Side-chain substitutions in a nanobody modelled against a Prochlorococcus annexin

The target was a protein from Prochlorococcus annotated as an annexin, and the sequence used may be a single domain of it. The site was a mostly helical surface that mixed charged and polar side chains with leucines and tyrosines. The binder was a 124-residue nanobody (VHH), numbered sequentially along its chain rather than by an antibody scheme. All structures and binding outcomes here were computed predictions, not measurements.

Target sequence: MKEMHNENNIMTSSAKKYNHYQNSSNKYSEFDKRKLRGKMNNLFNGSAEDKLKALNLAEELADKSTLPILRRGLKDMDPEIVELSASLIGKFK

Starting nanobody, the first lead: EVQLVESGGGLVRAGGSLRLSCAASLRSRTISILVMGWFRQDPGKEREFVAAINLYLGSTSYPDSVKGRFTISKDNARNAVYLQMNNLKPEDTAVYYCAVIARPLGRRRSYIYWGQGTQVTVSS

Here is the predicted structure of the unmutated complex.
Amino acid sequence: MKEMHNENNIMTSSAKKYNHYQNSSNKYSEFDKRKLRGKMNNLFNGSAEDKLKALNLAEELADKSTLPILRRGLKDMDPEIVELSASLIGKFK
Amino acid sequence: EVQLVESGGGLVRAGGSLRLSCAASLRSRTISILVMGWFRQDPGKEREFVAAINLYLGSTSYPDSVKGRFTISKDNARNAVYLQMNNLKPEDTAVYYCAVIARPLGRRRSYIYWGQGTQVTVSS
Repeated sequence: MKEMHNENNIMTSSAKKYNHYQNSSNKYSEFDKRKLRGKMNNLFNGSAEDKLKALNLAEELADKSTLPILRRGLKDMDPEIVELSASLIGKFK
Repeated sequence: EVQLVESGGGLVRAGGSLRLSCAASLRSRTISILVMGWFRQDPGKEREFVAAINLYLGSTSYPDSVKGRFTISKDNARNAVYLQMNNLKPEDTAVYYCAVIARPLGRRRSYIYWGQGTQVTVSS
């Protein structure tokens, strides 16, 4: 049984432009990136859900400056955090 | 998957105010919401962007048509946003849709999710 009325494929011109911008590689300034890395560190002090948010942000940034946070994830007690952190680190050779 | 619950629509006279609310429920802990916002739509027209807020950075965005009259705010603990609409005009009459941009972990794309909409009617 499906409960899905808040997911749809309807994309307007404005929604398509906004969603494209959110996926753009140049949407974050260096100031934004520093602020996001700070958020990641704080999230890793929190719950497992917070740590997953931090890993999601690390993937959003997609650069090597996130490696210190990902290495923290390798030492976590939650095996899902460890596995996801290892996977994300593996994307940086 | 994201479920959205909207409230606060209704009928108001021109010059009046309304406050819309939207709360998101996530069914997976590996999905993170990046942006929440509002769009509106008149019959027969495309949805028009109204307001958005980045949940991590706090930055907001508005088109000129609502700047100074509408204010979006967030409650991160509830994955919720609010749209305060002041000095309403008849041209603000529309169905208002809550929208969420969320990223499932392990995907390189974010996706937009829509609420069912709430009617706002501004009478002269």

1. With Ile31→Phe in CDR1, the nanobody was predicted to bind less strongly. Isoleucine only grazed target Asn56, and the larger ring did no more. Elsewhere, binder Leu34 and Phe49 gained contacts, while binder Arg103, Ile112 and Trp114 lost their packing against target Asn56, Met11 and Asn8, respectively. The added bulk may have disturbed the fit without finding a surface of its own. Ile31 stayed.

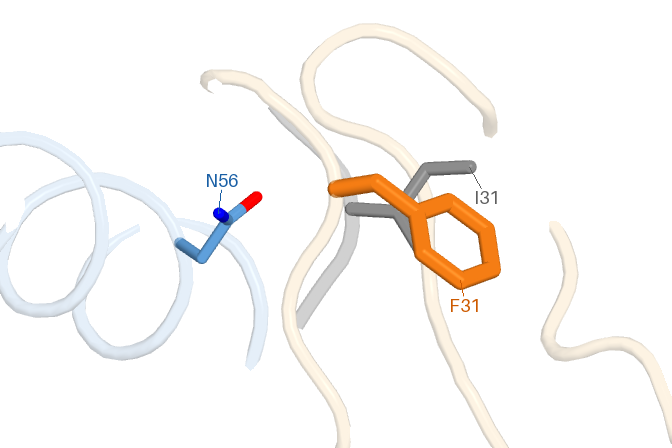
Ile31→Phe beside target Asn56, with the old side chain in gray, the new one in orange and target residues in blue. These views use one predicted model apiece and draw its polar contacts as dashes; only those that persist from model to model count as bonds in the text.

2. Versus the current lead, Ser110→Asn in CDR3 bound better in the model. Serine had hydrogen-bonded only to target Asn23. Asparagine kept the backbone hydrogen bond to that residue and traded the side-chain one for bonds to the target's Gln22 backbone and Glu60. The longer amide, able both to donate and to accept hydrogen bonds, apparently bridged polar groups beyond serine's reach. Binder Leu34, Phe39 and Glu46 also gained packing, and this variant became the current lead.

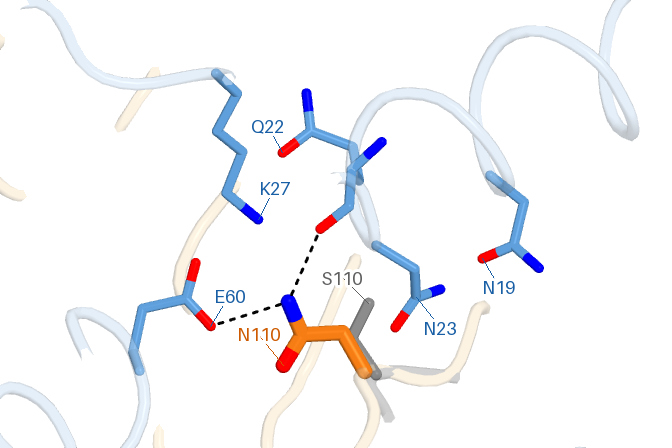
Ser110→Asn with target Gln22, Asn23 and Glu60.

3. Under Tyr56→Val in CDR2, the predicted interaction was strongly disfavoured. Tyrosine had rested against target Leu57, whereas the valine variant could not be placed reliably on the target. A short, branched side chain probably could not replace the broad ring against that leucine. Tyr56 was retained.

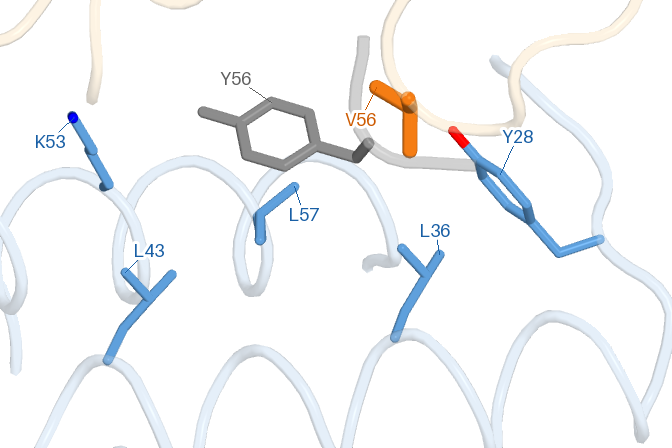
Tyr56→Val with target Leu36, Leu43, Lys53 and Leu57.

4. With the current lead as the baseline, Leu57→Ile in CDR2 lowered predicted affinity. The binder's leucine lay against target Tyr28, Asp32, Lys35 and Leu36. Isoleucine kept most of this, including a backbone hydrogen bond to Lys35, but no longer packed against that lysine. Binder Arg103 and Tyr111 also lost packing. Since the two side chains are equal in size, branching closer to the backbone was the likely cost, and Leu57 stayed.

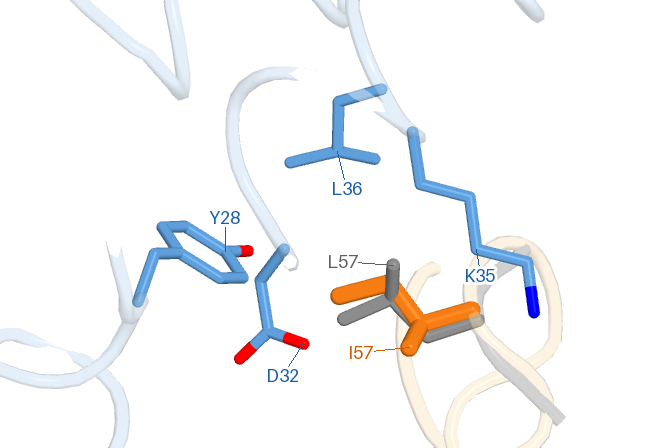
Leu57→Ile with target Tyr28, Asp32, Lys35 and Leu36.

5. The prediction was that Leu105→Lys in CDR3 greatly weakened binding. Leucine had nestled among target Leu55, Asn56, Glu59 and Leu84, and with lysine no dependable binding geometry emerged. Despite the nearby glutamate, a flexible, charged chain seemed a poor substitute for leucine's hydrophobic end in this leucine-lined patch. The substitution was dropped.

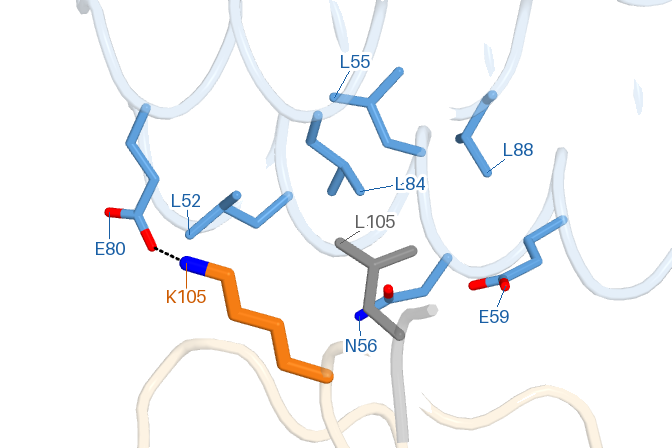
Leu105→Lys with target Leu55, Asn56, Glu59 and Leu84.

6. When edited by Arg103→Ser in CDR3, the nanobody was expected to bind less strongly. Arginine had formed salt bridges with target Glu59 and Glu60, along with packing and a backbone hydrogen bond at target Asn56. Serine made only a hydrogen bond to target Lys2, and binder Glu46 and Arg47 lost framework contacts as well. Removing a long cation from the acidic pair plausibly explained the decline. Arg103 was kept.

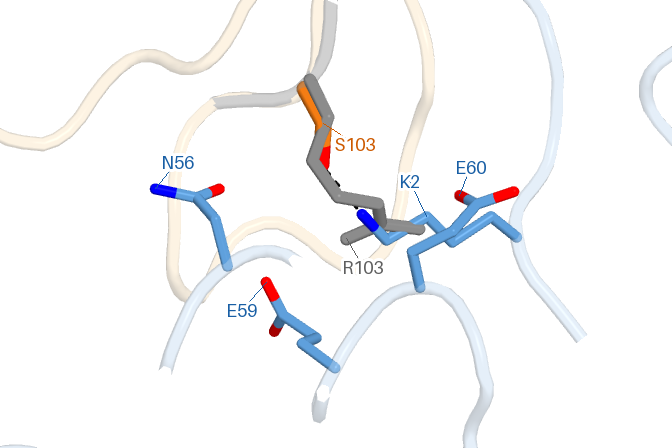
Arg103→Ser with target Lys2, Asn56, Glu59 and Glu60.

7. Against the current lead, Leu105→Val in CDR3 bound far worse in the model. Valine still met target Asn56 and Leu84 but lost Leu55 and Glu59, and the backbone hydrogen bond between binder Thr30 and target Asn56 disappeared. Taken with the lysine variant, this suggested that the position needed both hydrophobic character and leucine's reach. Leu105 remained.

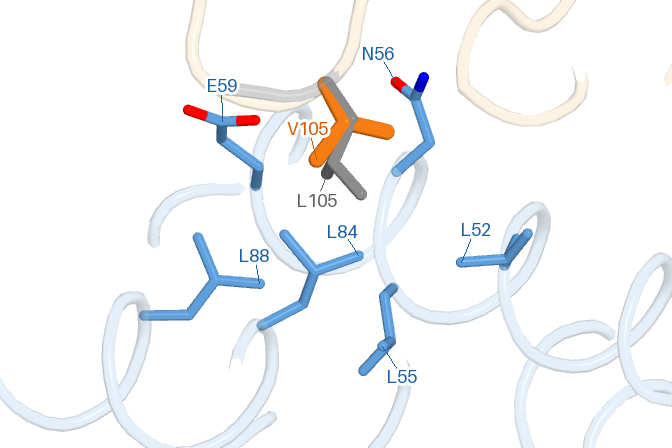
Leu105→Val with target Leu55, Asn56, Glu59 and Leu84.

8. Under Tyr111→Gln in CDR3, the predicted interaction was essentially unaffected. Tyrosine had leaned on target His5, while glutamine found no lasting partner, and binder Arg47 lost its contact with target Ile10. These contacts near the target's N-terminus appeared to contribute little. The current lead, with Tyr111, was unchanged.

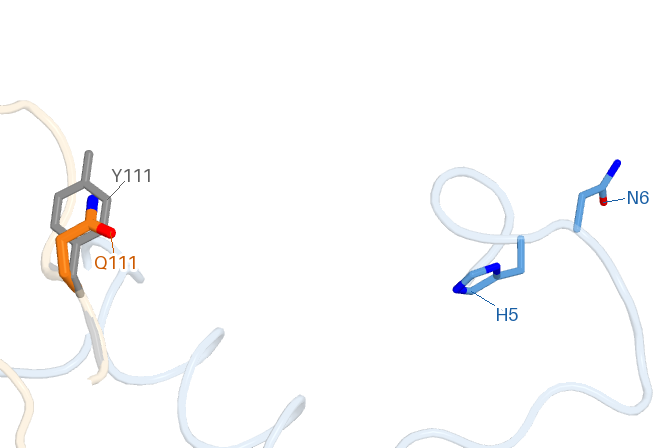
Tyr111→Gln with target His5 and Asn6.

9. Relative to the current lead, Thr30→Asp in CDR1 sharply lowered predicted affinity. Threonine had touched target Leu52 and made a backbone hydrogen bond to target Asn56. Aspartate lost both and brought a negative charge near target Glu80, while binder Arg108 ended up against the similarly positive target Lys91. Charge repulsion on top of the lost contacts was a likely cause. Thr30 stayed.

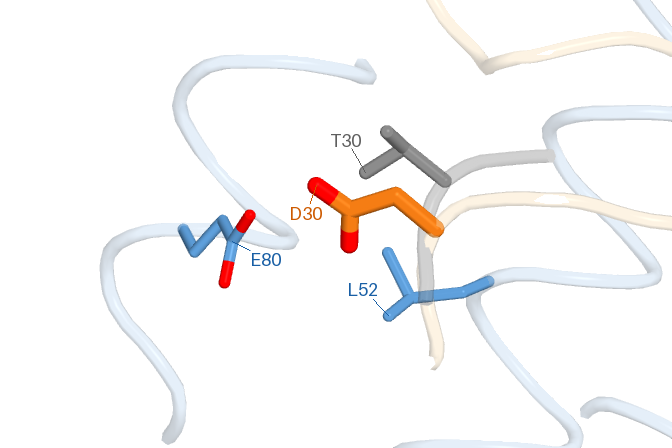
Thr30→Asp with target Leu52 and Glu80.

10. The model indicated that Tyr56→Thr in CDR2 greatly weakened binding. In place of a complex with tyrosine against target Leu57, it gave no trustworthy arrangement. Threonine resembles valine in shape and tyrosine in carrying a hydroxyl, so a hydroxyl on a short side chain seemed unable to stand in for the ring. Tyr56 was again retained.

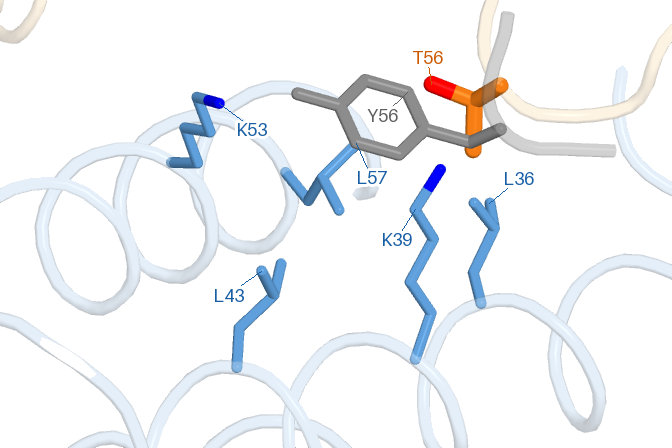
Tyr56→Thr with target Leu36, Lys39, Lys53 and Leu57.

11. With Ile101→Thr in CDR3, the nanobody was predicted to bind more strongly. Isoleucine had contacted target Tyr18 and Gln22, and threonine kept only Gln22. Binder Ile112 now packed against Tyr18, while binder Tyr111 left target His5. A smaller, more polar residue may have suited the glutamine and made room for Ile112, although threonine formed no new hydrogen bond to the target. This variant became the current lead, carrying Asn110 and Thr101.

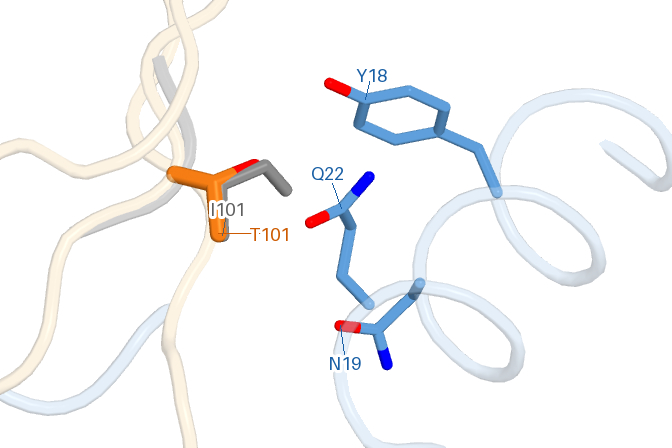
Ile101→Thr with target Tyr18, Asn19 and Gln22.

12. Versus the current lead, Arg107→Thr in CDR3 was computed to bind worse. Both side chains merely brushed target Glu59, so direct contacts did not explain the result. Binder Arg47 and Trp114 picked up target Met11, but binder Phe49, Ala52 and Ile112 lost contacts with target Ser14, Tyr18 and Asn19, respectively. Arginine may have helped through loop shape or longer-range attraction to the glutamate. It was kept.

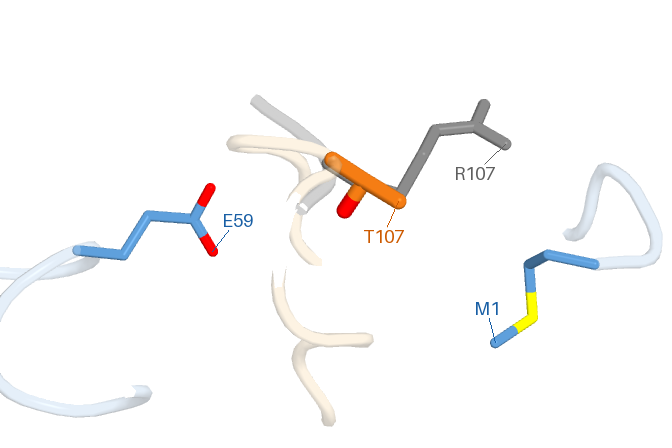
Arg107→Thr with target Met1 and Glu59.

13. Under Tyr111→Phe in CDR3, the predicted interaction was disfavoured. In the current lead, tyrosine had no persistent target partner, and phenylalanine only skimmed target Glu3. Binder Ala52 lost target Tyr18, and binder Ile112 lost target Asn19. Because glutamine had been tolerated in the previous lead, this position may prefer a polar group, though its own contacts offered no explanation. Tyr111 stayed.

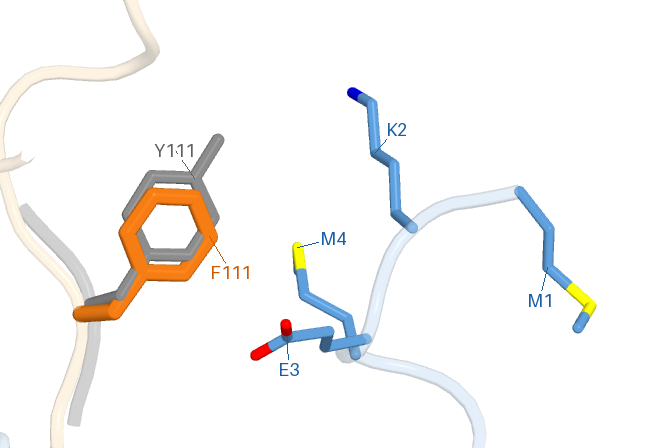
Tyr111→Phe with target Met1, Lys2, Glu3 and Met4.

14. With the current lead as the baseline, Tyr56→Arg in CDR2 greatly lowered predicted affinity. The variant had no reliably modelled complex, so no replacement for the tyrosine's contact with target Leu57 could be identified. Arginine offered length, but also a positive charge near target Lys39 and Lys53. Together with valine and threonine, it pointed to a need for a large, uncharged ring. The current lead stood.

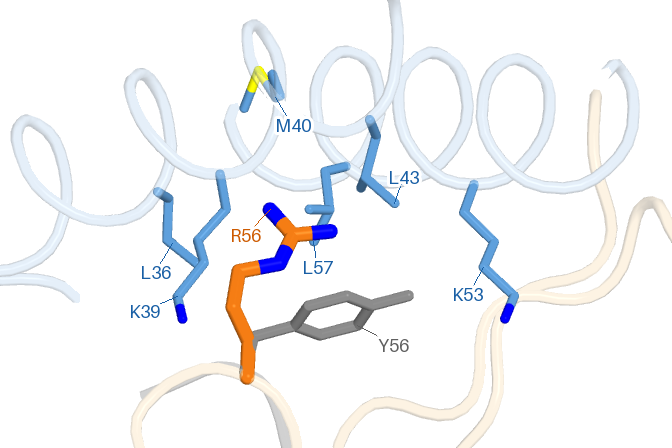
Tyr56→Arg, laid onto the current lead's pose, with target Leu36, Lys39, Lys53 and Leu57.

15. The prediction was that Ile112→Ala in CDR3 weakened binding by a wide margin. Isoleucine had sat against target Tyr18 and Asn19, whereas alanine touched target Met11 in a repositioned complex. Binder Phe39, Phe49 and Thr101 lost contacts with target Tyr18, Ser14 and Gln22, respectively. The isoleucine's bulk probably helped seat the nanobody on this helix, and it was retained.

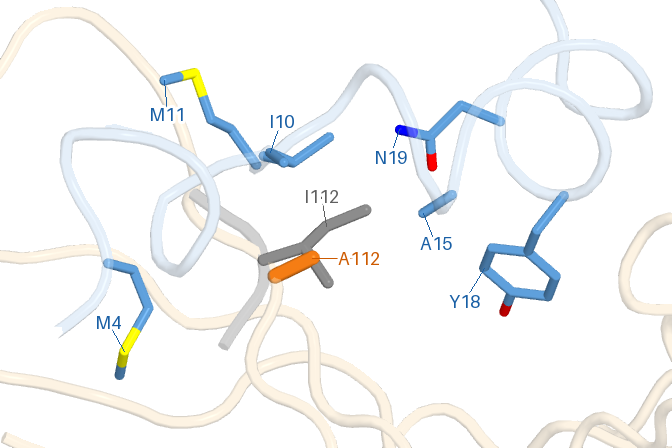
Ile112→Ala with target Met11, Tyr18 and Asn19.

16. When edited by Ile112→Val in CDR3, the nanobody was expected to bind less strongly. It again settled differently, with valine meeting target Tyr21 instead of Tyr18 and Asn19. Binder Val35 and Ala52 also met Tyr21, while Ala52 lost Tyr18 and binder Phe49 lost its backbone hydrogen bond to target Ser14. The penalty was smaller than with alanine, but removing even one carbon appeared enough to alter the seating. Ile112 stayed.

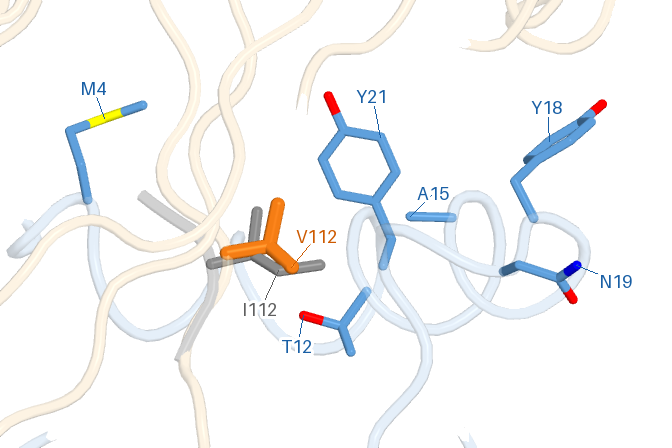
Ile112→Val with target Tyr18, Asn19 and Tyr21.

The best design overall was variant 11, which differed from the start by Ser110→Asn + Ile101→Thr. It was predicted to bind far better than the starting nanobody, and its interface was modelled with confidence.

Final sequence: EVQLVESGGGLVRAGGSLRLSCAASLRSRTISILVMGWFRQDPGKEREFVAAINLYLGSTSYPDSVKGRFTISKDNARNAVYLQMNNLKPEDTAVYYCAVTARPLGRRRNYIYWGQGTQVTVSS

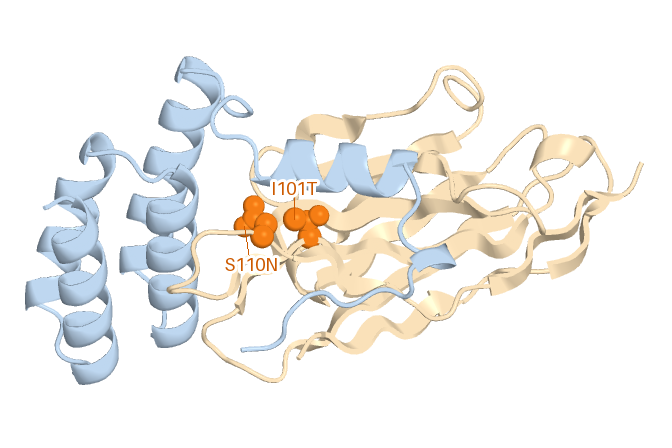
The whole final complex, with the target in pale blue, the binder in pale orange and the substituted Thr101 and Asn110 side chains as orange spheres.

For this target, the predictions favoured well-fitted nonpolar contacts. Binder Tyr56 supplied a ring against target Leu57, and binder Leu105 reached target Leu55 and Leu84. Binder Leu57 lay along target Tyr28, Lys35 and Leu36, and binder Ile112 sat against target Tyr18 and Asn19. Around these, the predictions favoured an amide at binder position 110 linking target Gln22, Asn23 and Glu60, and a small polar residue at 101 beside target Gln22. They also favoured arginine at 103 facing target Glu59 and Glu60, and neutral threonine at 30 by target Leu52 and Asn56.

The largest predicted losses came from shortening or charging binder positions 56 and 105, cutting 112 back to alanine, or placing an acid at 30 near target Glu80. The predictions also argued against subtler swaps, namely isoleucine at binder position 57 and valine at 112. Phenylalanine at 31 or 111 and threonine at 107 were likewise disfavoured, even though those positions made little direct contact.